User: The target is a bacterio-opsin activator-like protein from Halobacteria, and the binder is an 82-residue minibinder.

Target sequence: MVVDSLSDGTRIAQLLASEVTGHEDAFSVLSVVDADADVEPTDDGALAYAVAADGERVAEVYVQPDRARVEFIAHLDVTADAASEAGLRVRPKAVRPPRTLVFVEDGAQVKWTLPAFRALVAALDAGDREE

Starting binder: EEEEEEEEERERLIFQLIILLDDLEDSLRNFRSFLRRIRRSGQPPSSDDIALAIIFFKFQIGLVEFVFRVIVALRAVADRQQ

The predicted pose of the binder on its target:
Amino acid sequence: MVVDSLSDGTRIAQLLASEVTGHEDAFSVLSVVDADADVEPTDDGALAYAVAADGERVAEVYVQPDRARVEFIAHLDVTADAASEAGLRVRPKAVRPPRTLVFVEDGAQVKWTLPAFRALVAALDAGDREE
Amino acid sequence: EEEEEEEEERERLIFQLIILLDDLEDSLRNFRSFLRRIRRSGQPPSSDDIALAIIFFKFQIGLVEFVFRVIVALRAVADRQQ
Repeated sequence: MVVDSLSDGTRIAQLLASEVTGHEDAFSVLSVVDADADVEPTDDGALAYAVAADGERVAEVYVQPDRARVEFIAHLDVTADAASEAGLRVRPKAVRPPRTLVFVEDGAQVKWTLPAFRALVAALDAGDREE
Repeated sequence: EEEEEEEEERERLIFQLIILLDDLEDSLRNFRSFLRRIRRSGQPPSSDDIALAIIFFKFQIGLVEFVFRVIVALRAVADRQQ
């Protein structure tokens, strides 16, 4: 049987990085930072890379053997709402400061995260304007 | 009948090839966009830029390897129909 769908967490995170950096018009404010090109997944999640806006981390991407996990650090409500509306599994992480966890369980779901990243960018732009 | 099941398997594998090729094309387009952003910056690539380029390449290699596996599966289906 030749079905090795993109359910490898490392490959899912690689695809996500491609989408975040490849949409220049939508995501120009975002950059991938602290990337570990040699990351190996762990059961709890190994950090593959972070996403920054103007040098400040706004999300982190972790890899597990069979999924990727996005941890949004900023604008938790709008990112949670957008990811949940797109159909992704979303959980709050009760740490200080709190995080929104979004699980990406195959390659097809990577594009479903993009509304959350668009909501993040929109919220960042609104905050800049208010200053 | 078994002929219908083998026809369904063949069609699924062909469709899977089309999807994989579309994914590869998308990844290559994103990589080209990324490289253009680096070039427009006028700055040498950072260590993060290099890591990301490797990430793009590793992903693309994985897709090509998967395409090969699907082609091998198609050959196996064709051999059974003879």

Where do they meet?

Advisor: The site centres on a target helix carrying Arg11, Gln14, Leu15, Ser18 and Thr21, beside a strand and loop running from Val32 to Asp38. The binder's second helix covers most of it, while the first adds mainly polar contacts. All structures and outcomes here are computed, with nothing measured in a laboratory.

User: Call the best design so far the template. How does a trial of the binder replacements Arg40→Gln and Val70→Ile fare?

Advisor: It underperforms in silico, so the start remains the template. In the first helix, Gln40 loses arginine's salt bridge to target Glu24. In the second, Ile70 loses a faint contact with target Val2, and Phe59's backbone hydrogen bond to target Arg11 disappears. New contacts with the target's N-terminus apparently do not compensate, though neither replacement can be blamed alone.

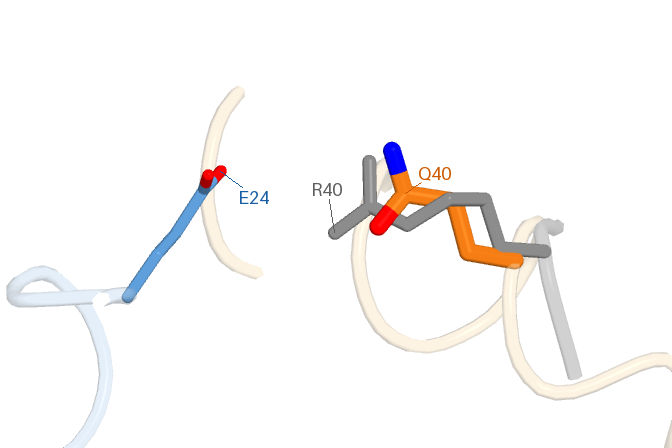
Arg40→Gln near target Glu24, with the old side chain gray, the new one orange and target residues blue. The close-ups each come from a single predicted structure, whose polar contacts are dashed; a bond that most other predictions lack is treated as absent in the text.

User: What about Leu52→Phe with Phe66→Met?

Advisor: Predicted binding is greatly reduced, and both are discarded. On the second helix, Leu52 rests against target Thr21 and Val32, and Phe66 against target Val3 and Asp4. The variant cannot be placed reliably, so crowding by the larger ring at 52 is only a possibility.

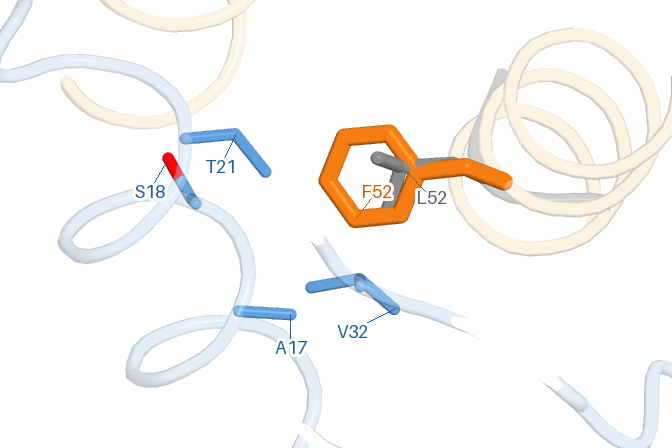
Leu52→Phe with target Ala17, Ser18, Thr21 and Val32.

User: And Phe59→Arg with Gly62→Tyr?

Advisor: This pair is expected to hurt badly and is dropped. Binder Phe59 lies against target Leu6, Arg11, Gln14 and Leu15, while Gly62 just grazes that arginine. No dependable pose emerges. Plausibly, a positive charge suits this partly greasy, positive patch poorly, or tyrosine lacks room where glycine fits.

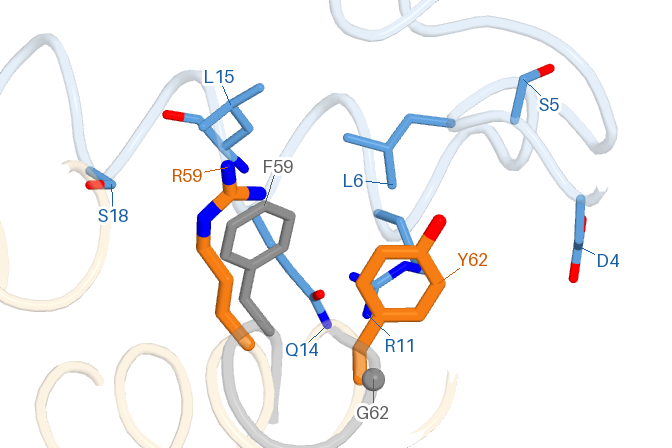
Phe59→Arg and Gly62→Tyr laid onto the template's pose, near target Leu6, Arg11, Gln14 and Leu15.

User: How do Ala51→Ile and Ile54→Thr do?

Advisor: They underperform in silico, leaving the template as it is. Both positions face the target's loop, Ala51 meeting its Ala35 and Ile54 its Ala37. Extra bulk at 51 or lost hydrophobic surface at 54 could spoil that fit, but the variant's placement is uncertain.

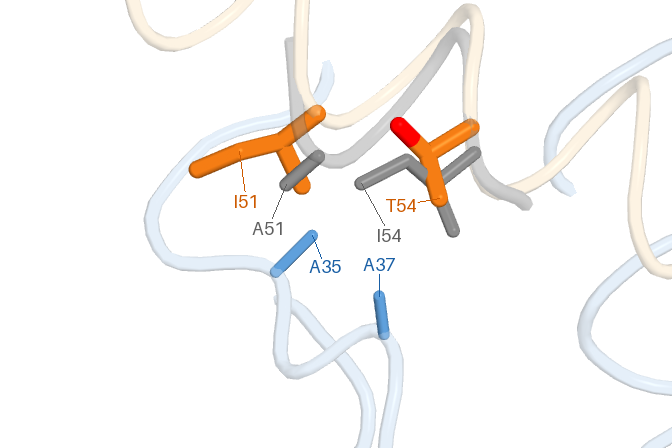
Ala51→Ile and Ile54→Thr with target Ala35 and Ala37.

User: What happens with Asp48→Pro and Ile55→Thr?

Advisor: Predicted binding is sharply reduced, and neither stays. Binder Asp48 touches target Val33 and hydrogen-bonds to the backbone of target Asp34, while Ile55 sits against target Gln14 and Ala37. Proline cannot make that bond and threonine offers less nonpolar surface, but there is no trustworthy pose to confirm either cause.

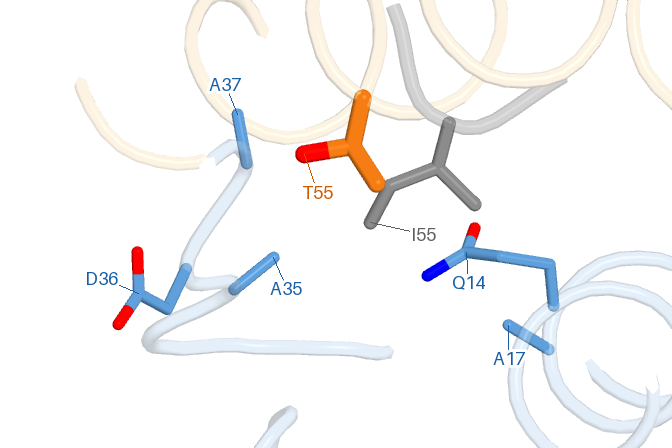
Ile55→Thr with target Gln14, Ala17 and Ala37.

User: What does Asp23→Tyr do alone?

Advisor: It outperforms the template in silico and is carried forward. Asp23, on the first helix, has no lasting contact. Tyrosine reaches target Leu6, Leu15 and Gly107 and hydrogen-bonds to the backbone of target Ala108. A ring with a polar tip appears to suit these leucines and the nearby backbone, outweighing the loss of binder Phe59's backbone bond to target Arg11.

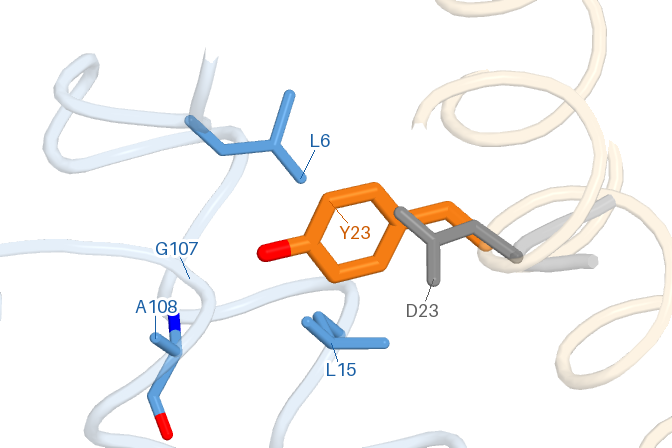
Asp23→Tyr with target Leu6, Leu15, Gly107 and Ala108.

User: On that template, what about Arg37→Lys and Val70→Ser?

Advisor: Predicted binding is essentially unchanged, so neither is adopted. Lys37, on the first helix, still leans on target Glu24 but loses the hydrogen bond to target Thr21's backbone. Ser70 gives up a marginal touch on target Val2. Binder Phe66 gains contact with target Asp4 and Ser5, perhaps offsetting these losses.

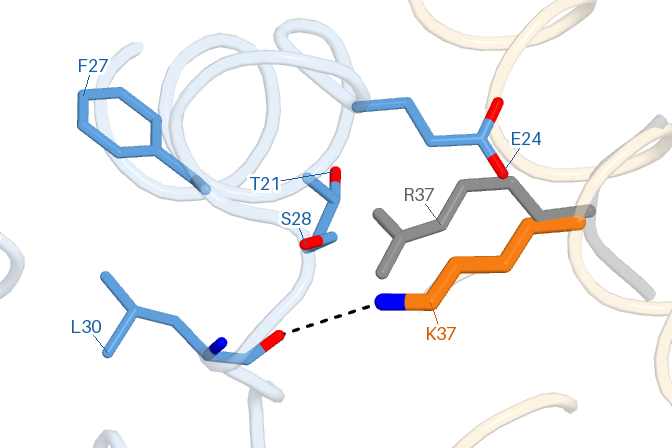
Arg37→Lys with target Thr21 and Glu24.

User: And Arg40→Tyr with Ile55→Met?

Advisor: The variant roughly ties in silico, and the template stands. Tyr40 forfeits the salt bridge to target Glu24. Flexible Met55 keeps target Gln14 and Ala37 and adds Ala35, Asp36 and Tyr49. A loss and a gain may cancel, or both may matter little.

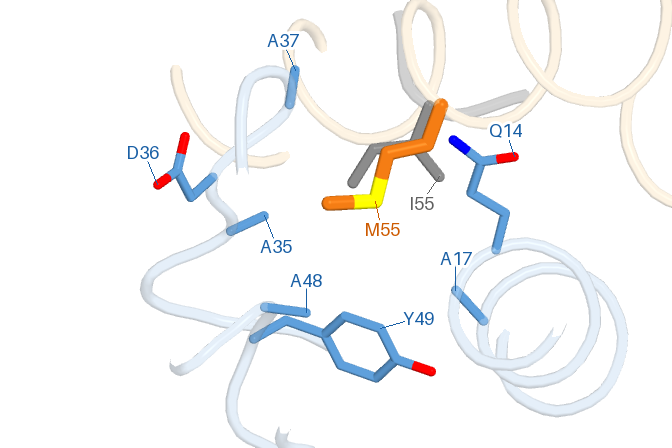
Ile55→Met with target Gln14, Ala35, Asp36, Ala37 and Tyr49.

User: How about Arg37→Tyr with Ile55→Trp?

Advisor: Together they are expected to hurt severely and are set aside. In the template, Arg37 engages target Thr21 and Glu24, and Ile55 sits between the target's helix and loop. The variant finds no convincing pose. Rigid rings may be hard to accommodate at either spot, but this trial cannot say which.

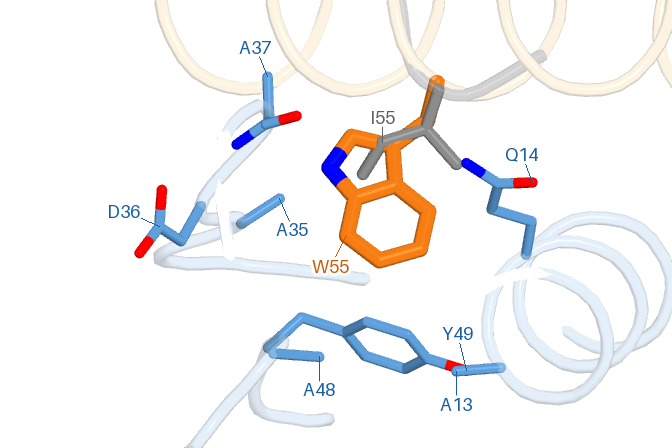
Ile55→Trp with target Gln14, Ala37 and Tyr49.

User: What comes of Arg37→Gln and Ala53→Ile?

Advisor: Predicted binding is improved, and both enter the template. Gln37 preserves arginine's hydrogen bond to target Thr21's backbone and its contact with target Glu24, without the charge. Position 53 makes no persistent target contact before or after, while binder Phe66 picks up target Val2 and Ser5. The contacts do not clearly explain the gain.

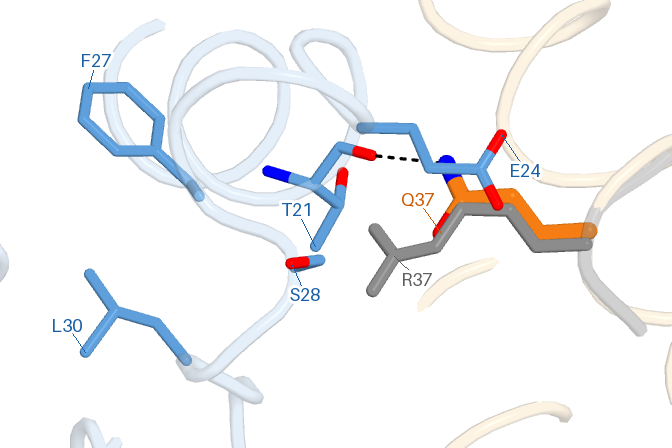
Arg37→Gln with target Thr21 and Glu24.

User: What about Asp48→Tyr by itself?

Advisor: It underperforms by a wide margin in silico, so aspartate stays. Tyrosine lies against target Val33 and Asp34 and removes the close pairing of negative charges with the latter, but loses the hydrogen bond to its backbone. Binder Val70 also leaves target Val2. The bond, or a compact side chain, seems worth more than relieving repulsion.

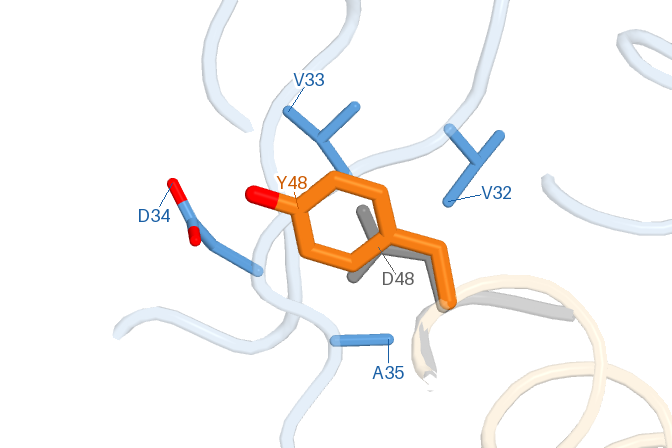
Asp48→Tyr with target Val32, Val33, Asp34 and Ala35.

User: And Gln16→Arg with Leu52→Arg?

Advisor: Predicted binding is much reduced, and the pair is rejected. Gln16, on the first helix, touches target Val2, and Leu52 covers target Thr21 and Val32. Burying a long, charged side chain on the latter patch is a likely cost, although the pose is unresolved and neither replacement is isolated.

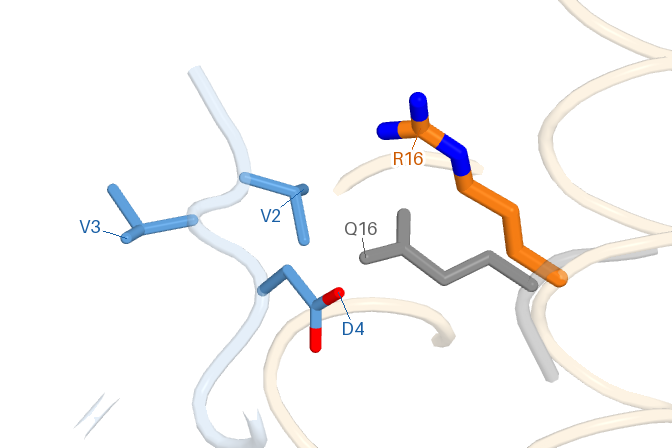
Gln16→Arg laid onto the template's pose, near target Val2, Val3 and Asp4.

User: How do Phe56→His and Phe59→Leu fare?

Advisor: They are expected to help, and this becomes the template. His56 keeps the contact with target Ser18, and its polar ring adds a hydrogen bond to target Thr21. The smaller Leu59 retains target Arg11, Gln14 and Leu15 but releases Leu6. Elsewhere, binder Ala51 gains target Ala35 and Phe66 loses target Val3. The new bond may contribute, but the credit belongs to the pair.

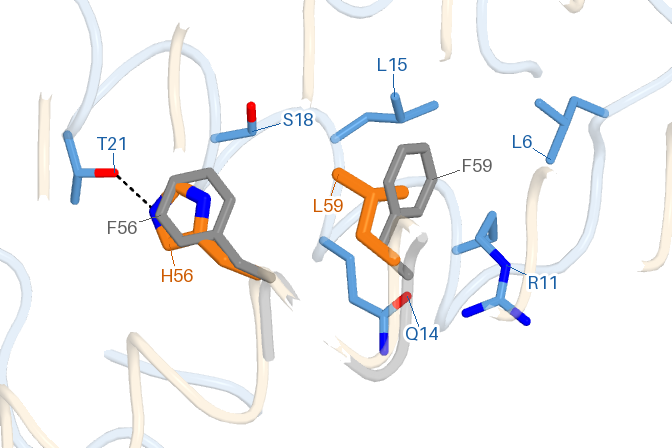
Phe56→His and Phe59→Leu with target Leu6, Arg11, Gln14, Leu15, Ser18 and Thr21.

User: What does Gln16→Tyr do?

Advisor: It is expected to make little difference and is not kept. Gln16 now only brushes target Ser5, and tyrosine finds no regular partner, suggesting a peripheral position.

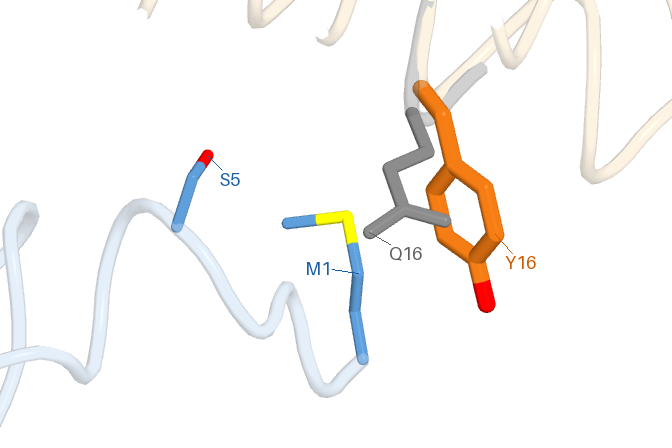
Gln16→Tyr with target Met1 and Ser5.

User: What about Leu52→Val with Lys58→Asn?

Advisor: The pair performs about level in silico, so the template holds. Val52 still meets target Thr21 and Val32, so a smaller aliphatic group seems adequate. Asn58 loses lysine's salt bridge to target Asp38 and hydrogen bond to target Ala37's backbone, leaving only glancing contacts. Those links may be worth little, or binder Phe66's renewed contact with target Val3 may compensate.

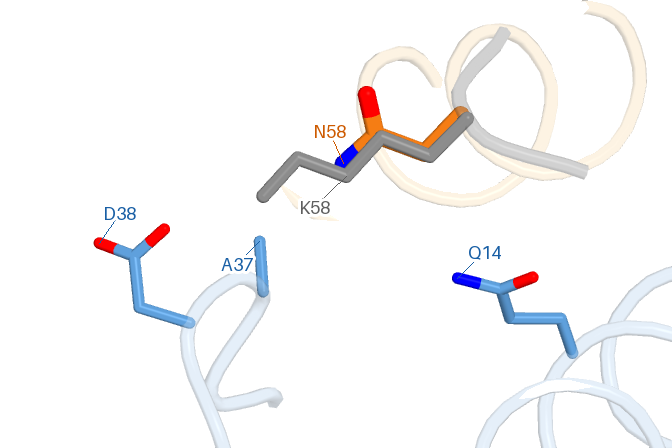
Lys58→Asn with target Gln14, Ala37 and Asp38.

User: And Phe34→Tyr?

Advisor: Predicted binding is about the same, and phenylalanine remains. Either ring reaches from the first helix to target Thr21, and the added hydroxyl gains no contact.

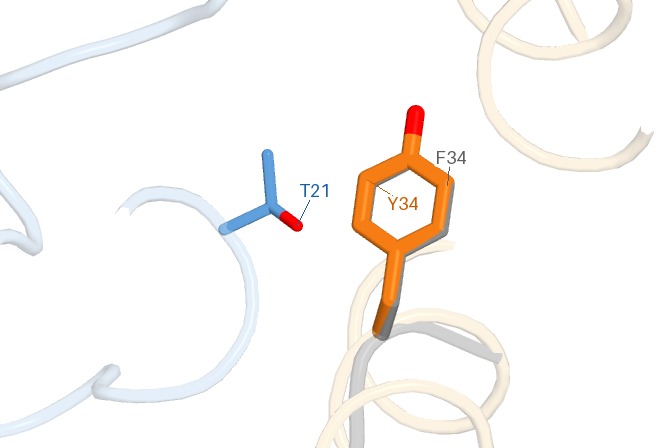
Phe34→Tyr with target Thr21.

User: Which design is best overall?

Advisor: The template carrying Asp23→Tyr, Arg37→Gln, Ala53→Ile, Phe56→His and Phe59→Leu. It far outperforms the start in silico, and its interface is predicted with confidence.

Final binder: EEEEEEEEERERLIFQLIILLDYLEDSLRNFRSFLRQIRRSGQPPSSDDIALIIIHFKLQIGLVEFVFRVIVALRAVADRQQ

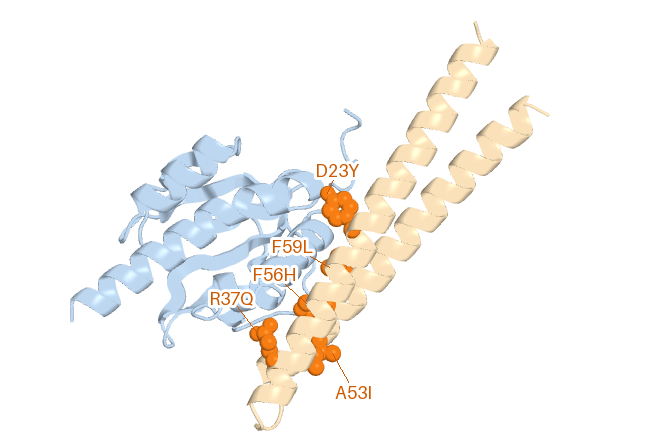
The final complex, with the target pale blue, the binder pale orange and side chains that differ from the start as orange spheres.

User: What does this target want from a binder?

Advisor: The predictions favor moderately sized hydrophobic side chains bordered by hydrogen bonds, many to the target's backbone. On the binder's first helix, that means tyrosine at 23 against target Leu15, Gly107 and Ala108, the only gain traced to a single replacement. Asn30 bonds to target Ser18 and Gln37 to target Thr21, while Asp26 and Arg40 pair with target Lys111 and Glu24, though positions 26 and 30 are never varied.

On the second helix, they favor aspartate at 48 for target Asp34's backbone, leucine or valine at 52, isoleucine or methionine at 55, and His56 together with Leu59 along the target helix. Ala51 and Ile54 fit the target loop, whereas Lys58's salt bridge appears dispensable.

They disfavor tyrosine at 48 most clearly. On the weaker evidence of paired replacements, they also argue against proline at 48, added bulk at 51 or 62, phenylalanine or arginine at 52, threonine at 54 or 55, tyrosine at 37, tryptophan at 55 and arginine at 59.